Designing an antibody against a DUF7352 domain-containing protein

A proline, set in a loop between a glutamine and an aspartate, is the landmark of our site on a DUF7352 domain-containing protein from Pseudomonadota. The binder is an antibody Fv. Every complex here is a computed model, and every outcome is a prediction rather than a measurement.

Target: MKTIWKYTLQPDIILEMPAGAEVLSVREQGDEINMWALVDPNAEKEERRFMGFGTGHDVPSAMFKKFIGTAHLQGGSLVFHVFETYL

Starting design: VH: QVQLVESGGGVVQPGRSLRLSCAASGFTLSRYYMHWVRQAPGKGLEWVAIIFGSLGRAYYADSVKGRFTISRDNSKNTLHLQMNSLRAEDTAIYYCARENFYQKGYDLHYGMTVWGQGTTVTVSS VL: QSVLTQPPSVSEAPRQRVTISCSGSSSNIEDMNINWYQQFPGKAPKLLIYYNDERPSGVSDRFSGSKSGTSASLAISGLQSEDEAYYYCAAFRYWLAYGVFGGGTKLTVL

Predicted structure:
């Protein structure tokens, strides 16, 4: 049985997630950027890494595995782009 | 087993520089968000700086920006605070602190749970 | 930028309940996640509450946090003399690269 879990992101974070977890979306909630994933709670855990960068910032693009989404903080004055990266 | 020990405090004149160190044991420093927090005599806590991630991204309170540099030496598992152009208002006890991201399933726990004992910086003429 | 405001002191009799408030002066505290720290004189701070209302392992359930609208609160029930300390609210807004502590509240047990 799968369910949806919420993960609170930081600008560079390694999360322990159930294996095979499917990332669904990212979105701002207050000053936080949260990520939702479809998970099997009984699956073995694995580490996955996520990074966020502001528009116009230099980025380590060679580390990027997958673009996750864009979040808008402070009414849209701060915009961050979230990626899953290699560990 | 997890411990932080600050050193390098002292008495210096305004305009001089001082370098603080924070030796970490029992964990790998570069895997955590690390902070410097200070407390002036008889005053409250003031956040100073943070460093995190494998890229070593660093940010500063406005009161120290341009004068202070947070850094780390991963080979020695040591955090540093280089303090330049010191002013009287920089007089404080300086603490290093580890941000504890405790993630279990979908729960993410955070906060400064590991603190050093502090090192005292006095800036006076 | 953002300032967290706390009363300078609070006091209450033993075995009673006290509440310490924390409010933002220029920003909506609803968007912040508030931590609370306890500090005894001469000692480093200790985390009591994180993420507004969560307790770390080893912290007594006499300590509780809440956040409502424009303010956050730390409540201490069953007051004991060993609860006399300074208490700080704090917010670290990692995406904004900004951290702030409240001014601190001295708790006196009468």
């Amino acid at each position: 049985m799968k369910t949806i879990w919420k993960y609170t992101l930081q600008p560079d974070i390694i999360l322990e997630m159930p294996a095979g977890a499917e990332v669904l979306s990212v979105r701002e909630q207050g000053d936080e950027i949260n990520m939702w994933a479809l998970v099997d709670p009984n699956a073995e855990k694995e580490e996955r890494r996520f990074m966020g960068f502001g528009t116009g910032h230099d980025v380590p693009s060679a580390m990027f595995k997958k673009f996750i989404g864009t979040a808008h903080l402070q009414g849209g004055s701060l915009v961050f782009h979230v990626f899953e990266t290699y560990l | 087993q997890v411990q932080l020990v600050e050193s390098g405090g002292g008495v210096v004149q305004p305009g001089r520089s001082l370098r603080l160190s924070c030796a970490a044991s029992g964990f790998t420093l570069s895997r955590y968000y690390m902070h410097w927090v200070r407390q002036a005599p008889g005053k409250g806590l003031e956040w100073v700086a943070i460093i995190f991630g494998s890229l070593g991204r660093a940010y500063y309170a406005d009161s120290v920006k341009g004068r202070f540099t947070i850094s780390r030496d991963n080979s020695k598992n040591t955090l540093h605070l280089q303090m330049n152009s010191l002013r009287a208002e920089d007089t404080a006890i300086y603490y290093c602190a580890r941000e504890n991201f405790y993630q279990k399933g979908y729960d993410l726990h955070y906060g400064m749970t590991v603190w050093g004992q502090g090192t005292t910086v006095t800036v006076s003429s | 930028q953002s300032v967290l405001t706390q009363p300078p002191s609070v006091s209450e009799a033993p075995r009673q309940r006290v509440t310490i408030s924390c409010s933002g002066s220029s920003s909506n505290i609803e968007d912040m996640n508030i931590n609370w720290y306890q500090q005894f004189p001469g000692k480093a701070p200790k985390l009591l509450i994180y993420y507004n209302d969560e307790r770390p392992s080893g912290v007594s359930d006499r300590f509780s946090g809440s956040k409502s609208g424009t303010s956050a609160s730390l409540a201490i029930s069953g007051l004991q003399s060993e609860d006399e300390a300074y208490y700080y609210c704090a917010a670290f807004r990692y995406w904004l690269a900004y951290g702030v502590f409240g001014g601190g509240t001295k708790l006196t047990v009468l």

Numbering runs sequentially along each chain, which makes that proline target P11. Binder residues are marked heavy or light. We compare each design with the running best, initially the starting design.

Design 1. Can you tell me whether the variant with heavy L108F and light L96V gains or loses affinity? Result: It loses predicted affinity, so we keep the starting design. Heavy L108 rests against target T8 and I13, whereas phenylalanine meets target Y7 instead. The shorter light V96 still reaches target Q74 and L78. Either replacement could be responsible.

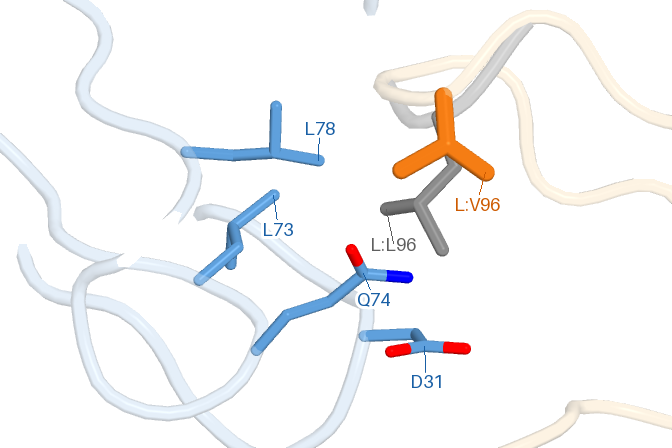
Light L96V near target D31, L73, Q74 and L78, with the old side chain gray, the new one orange and target residues blue. The close-ups each come from a single predicted structure, whose polar contacts are dashed; the description keeps to bonds found in a majority of the models.

Design 2. Do heavy S54I and heavy D107S help or hurt? Result: They help, the prediction says, and both enter the running best. In CDR-H2, heavy I54 gives up serine's hydrogen bond to target R49, keeps its backbone bond to target D12, and settles against target M51, P60 and M63. Covering that nonpolar patch plausibly pays. Heavy 107 has no steady target contact before or after, though its replacement may share the credit.

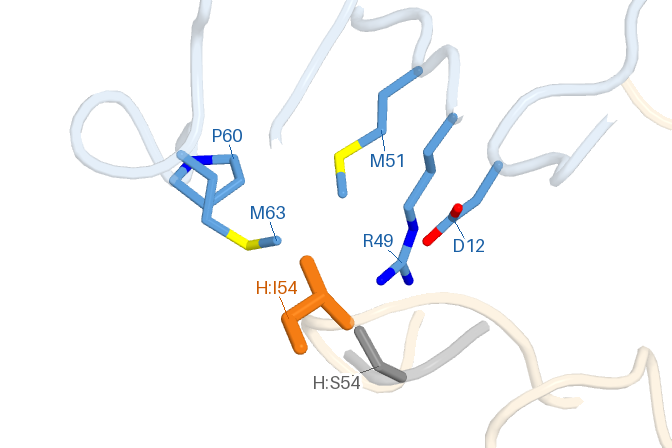
Heavy S54I with target D12, R49, M51, P60 and M63.

Design 3. What would you expect heavy R57K and light Y94N to do to binding, if anything? Result: Probably weaken it, by prediction, and neither stays. Heavy R57 hydrogen-bonds to the backbone of target P11 and G52 and lies against target F53. Lysine holds none of these, suggesting that charge alone cannot stand in for arginine's forked tip. Light N94 remains beside target P11 and trades ring contact with target Q10 for a hydrogen bond, which may also matter.

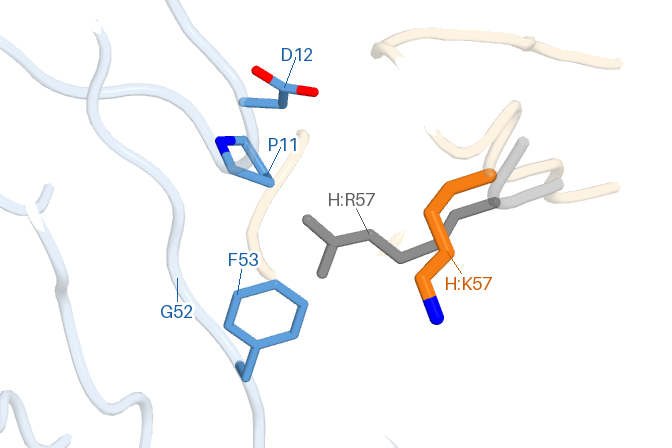
Heavy R57K with target P11, D12, G52 and F53.

Design 4. Does the heavy R57Y variant gain or lose affinity? Result: It loses computed affinity, so arginine stays. Tyrosine only grazes target D12 and F53, and the hydrogen bonds to the target backbone vanish. This replacement comes alone, so we can pin the loss on it and reasonably suspect those missing bonds.

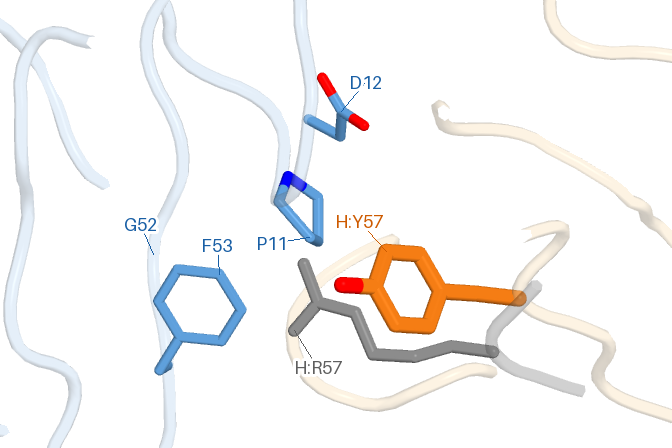
Heavy R57Y beside target P11, D12, G52 and F53.

Design 5. Does heavy F101T help or hurt? Result: Neither, in the model, and the running best stands. The phenylalanine in CDR-H3 leans on target Q10 and I13, while the smaller threonine finds no lasting partner. Apparently a visible contact can contribute little.

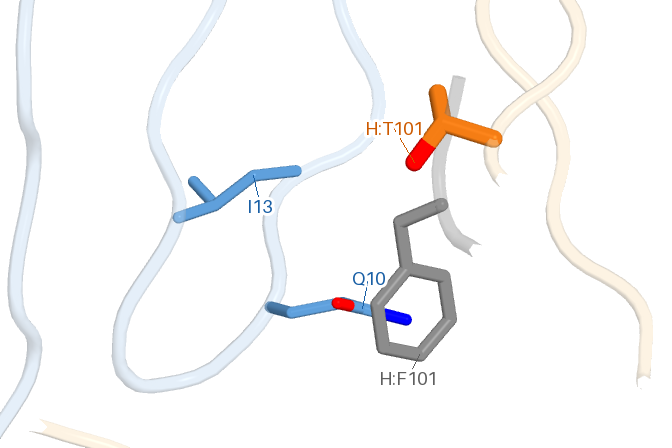
Heavy F101T with target Q10 and I13.

Design 6. What might heavy L108Y and light R93K do to binding strength? Result: Probably nothing; the prediction is about level, and neither is kept. Heavy L108 only brushes target T8 in the running best, whereas tyrosine meets target Y7 and L15 and hydrogen-bonds to the backbone of target E16. Light K93 preserves the salt bridge to target D31. Heavy F101 loses target I13, and the new contacts bring no evident net benefit.

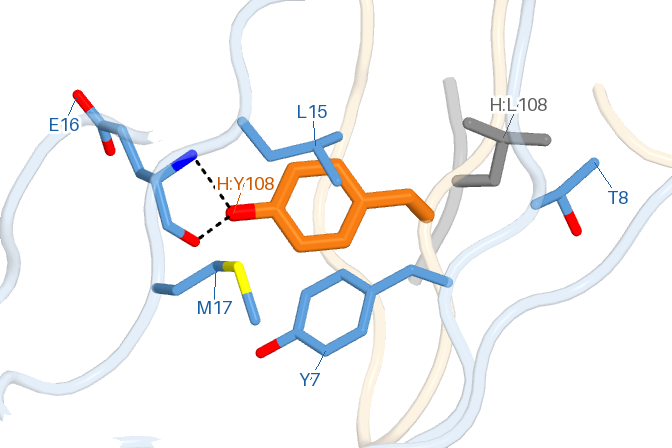
Heavy L108Y among target Y7, T8, L15, E16 and M17.

Design 7. Would you say the light Y51N variant gains or loses affinity? Result: Neither; predicted affinity is essentially unchanged, and we keep tyrosine. This CDR-L2 residue touches target E32 and hydrogen-bonds to it, while asparagine does neither. Perhaps water serves that glutamate about as well.

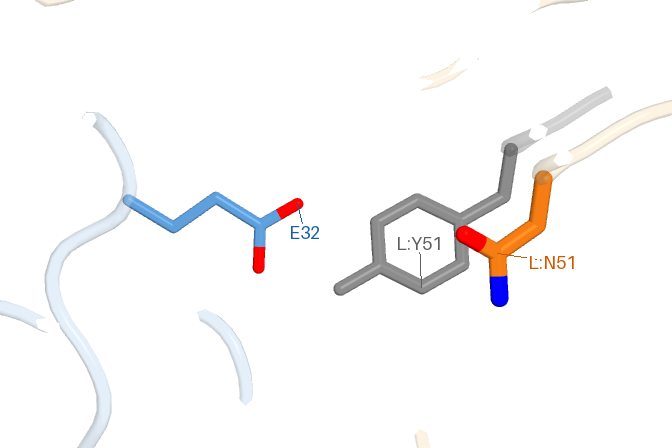
Light Y51N beside target E32.

Design 8. Do heavy L55I and heavy G105A help or hurt? Result: They hurt modelled binding, and both are dropped. Isoleucine, which branches closer to the backbone, loses leucine's contact with target P60, and neighbouring heavy I54 slips off target M51 and P60. Heavy A105 skims target W5 where glycine had no steady contact, and heavy Y106 gains a backbone hydrogen bond with target K6. The loosened nonpolar patch may outweigh that gain, but we cannot separate the replacements.

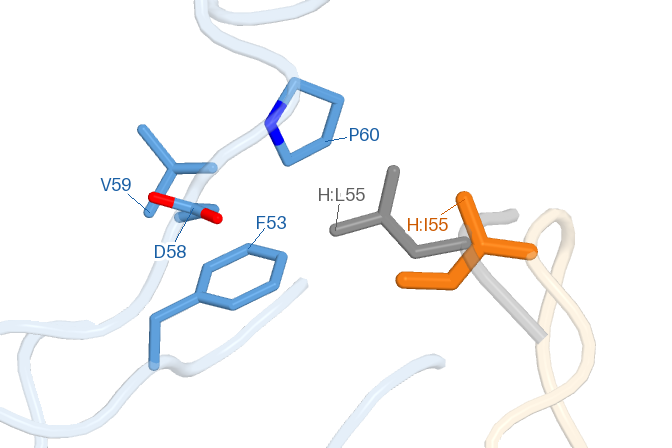
Heavy L55I with target F53, D58, V59 and P60.

Design 9. How would you expect heavy R57D and heavy Q103S to affect binding? Result: They are predicted to weaken it, so neither carries forward. Aspartate loses arginine's hold on target P11, G52 and F53, and its negative charge may sit poorly near target D12. Serine gives up glutamine's faint contacts with target Y7, L15 and E16. Design 4 makes the missing arginine the likelier cause.

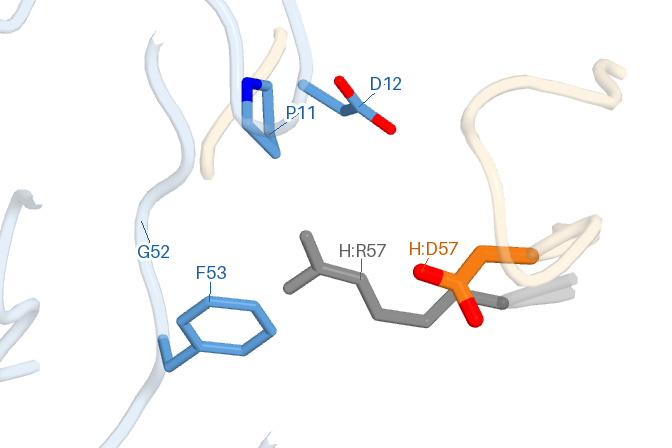
Heavy R57D near target P11, D12, G52 and F53.

Design 10. Does the variant with light W95S and light L96W gain or lose affinity? Result: It loses a great deal of predicted affinity and is set aside. Light W95, in CDR-L3, nestles among target L9, Q10, P11, I33, G52, L73 and F80 and hydrogen-bonds to the backbone of target L9. Serine merely grazes target D31. Light W96 reaches target P11 and F80 in place of leucine's partners, target Q74 and L78, but a tryptophan next door apparently cannot refill the pocket.

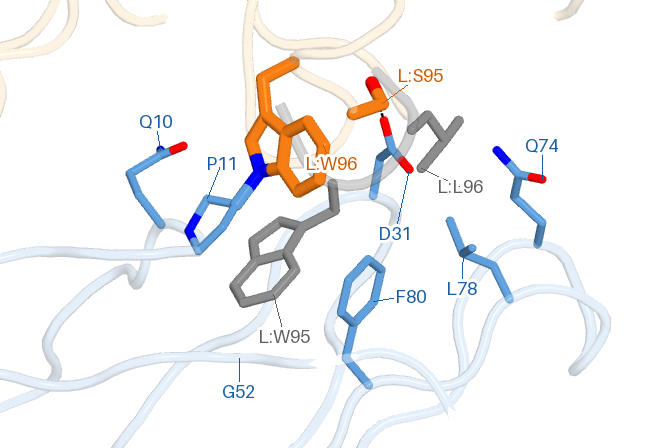
Light W95S and L96W with target Q10, P11, D31, G52, Q74, L78 and F80.

Design 11. Do heavy N100Q and heavy Y106P help or hurt? Result: They help predicted binding, and both join the running best. Where tyrosine touches only target W5, heavy P106 lies along target W5, K6 and Y7 and forms a backbone-to-backbone hydrogen bond with target T8. Proline's rigid ring may shape CDR-H3 to fit this strand. Heavy 100 makes no steady target contact either way, though an indirect contribution remains possible.

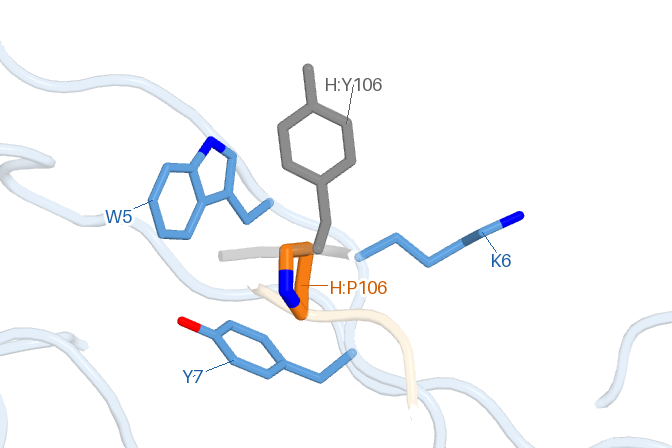
Heavy Y106P with target W5, K6 and Y7.

Design 12. What, if anything, should heavy F52L and heavy L55I do to binding? Result: Probably nothing, as computed, and the running best holds. Heavy L52 meets target P11 as phenylalanine does. Heavy 55 moves from target V59 and P60 to target D12, M51 and F53, with its backbone hydrogen-bonding to that aspartate. Meanwhile heavy I54 exchanges target P60 and M63 for target R49, and heavy R57 loses its bond to target P11. Gains and losses may cancel.

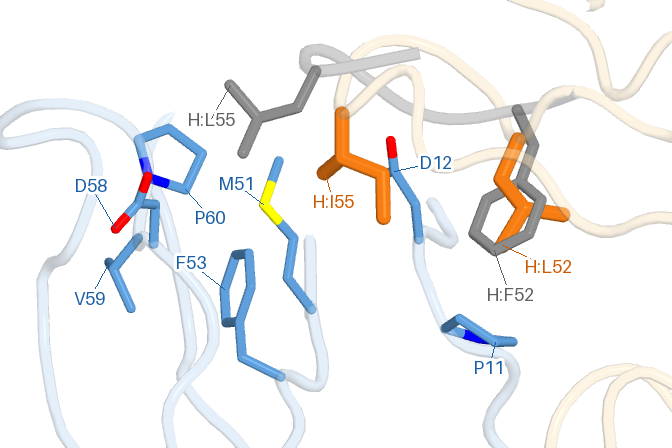
Heavy F52L and L55I with target P11, D12, M51, F53, V59 and P60.

Design 13. Can you tell me whether the heavy F52H variant gains or loses affinity? Result: Its modelled affinity falls sharply, so phenylalanine stays. Histidine still touches target P11, but heavy I54 leaves target P60 and M63, and heavy L55 leaves target V59. Design 12 tolerates similar losses, so contacts alone do not explain the size of the drop. A polar ring may simply suit this spot less than phenylalanine or leucine.

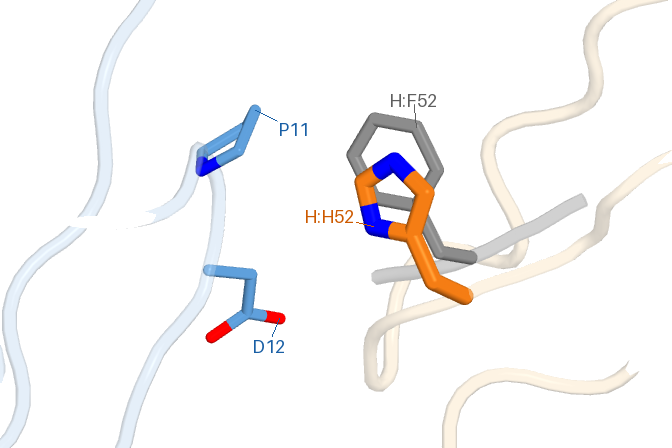
Heavy F52H beside target P11 and D12.

Design 14. Do heavy L55F and light W95Y help or hurt? Result: They hurt badly in the prediction, and neither is retained. Heavy F55 keeps target V59 and P60 and adds target D58. Light Y95 keeps most of tryptophan's neighbours but loses target G52, and its hydrogen bond shifts from the backbone of target L9 to that of target Q10. The smaller ring probably fits less well, although heavy F55 could share the blame.

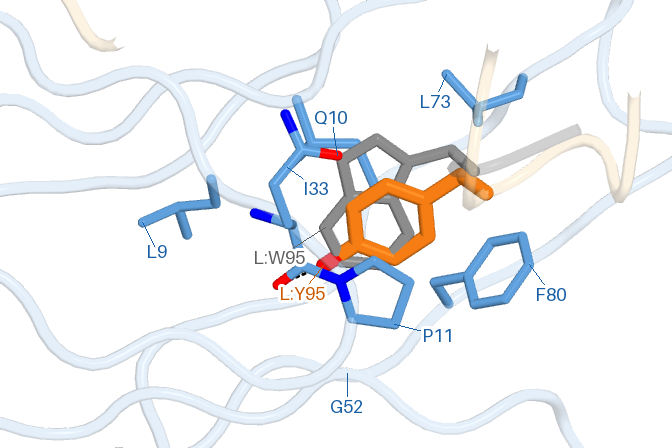
Light W95Y among target L9, Q10, P11, I33, G52, L73 and F80.

Design 15. What would you expect light Y94F to do to binding strength? Result: Probably strengthen it, according to the model, and this becomes the running best. Both rings rest on target Q10 and P11, so the contacts offer no explanation. Removing the hydroxyl may spare the cost of partly burying a polar group.

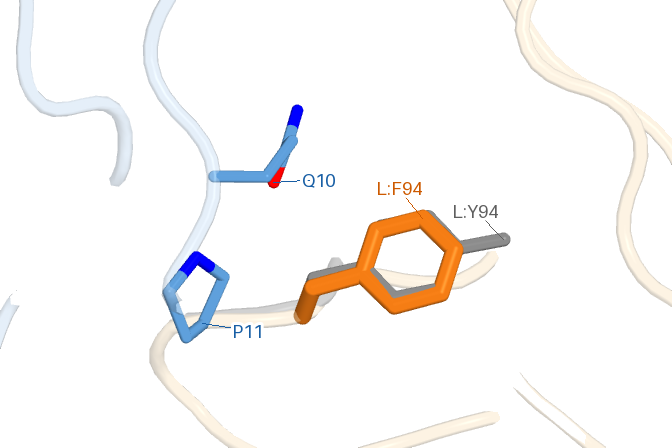
Light Y94F with target Q10 and P11.

Design 15 is the overall best, predicted to bind far better than the start. It carries heavy S54I, N100Q, Y106P and D107S with light Y94F, and its interface is modelled with confidence.

Final design: VH: QVQLVESGGGVVQPGRSLRLSCAASGFTLSRYYMHWVRQAPGKGLEWVAIIFGILGRAYYADSVKGRFTISRDNSKNTLHLQMNSLRAEDTAIYYCAREQFYQKGPSLHYGMTVWGQGTTVTVSS VL: QSVLTQPPSVSEAPRQRVTISCSGSSSNIEDMNINWYQQFPGKAPKLLIYYNDERPSGVSDRFSGSKSGTSASLAISGLQSEDEAYYYCAAFRFWLAYGVFGGGTKLTVL

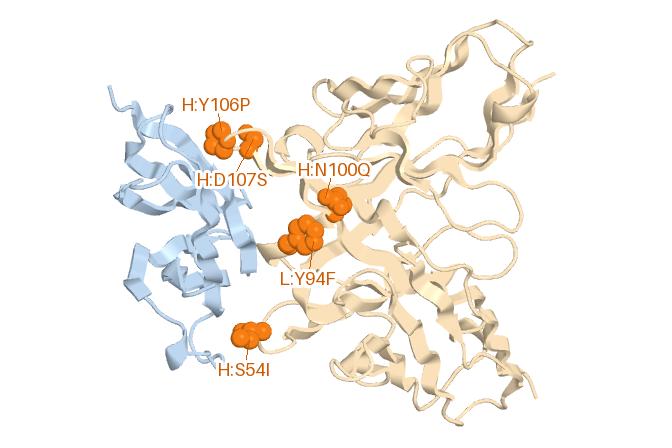
The whole final complex, target pale blue and binder pale orange, with side chains that differ from the start as orange spheres.

So what does this target want? Around target P11, the predictions favor tryptophan at light 95 to fill the pocket, phenylalanine at light 94, a nonpolar side chain at heavy 52, and arginine at heavy 57 to hydrogen-bond with the target backbone. On evidence from paired replacements, they also favor isoleucine at heavy 54, alongside heavy L55, against the patch around target P60, and proline at heavy 106 along the strand from target W5 to T8. Heavy 101 and light 51 appear more forgiving. The predictions argue against histidine at heavy 52, against giving up heavy R57 and, again from paired replacements, against shrinking light W95.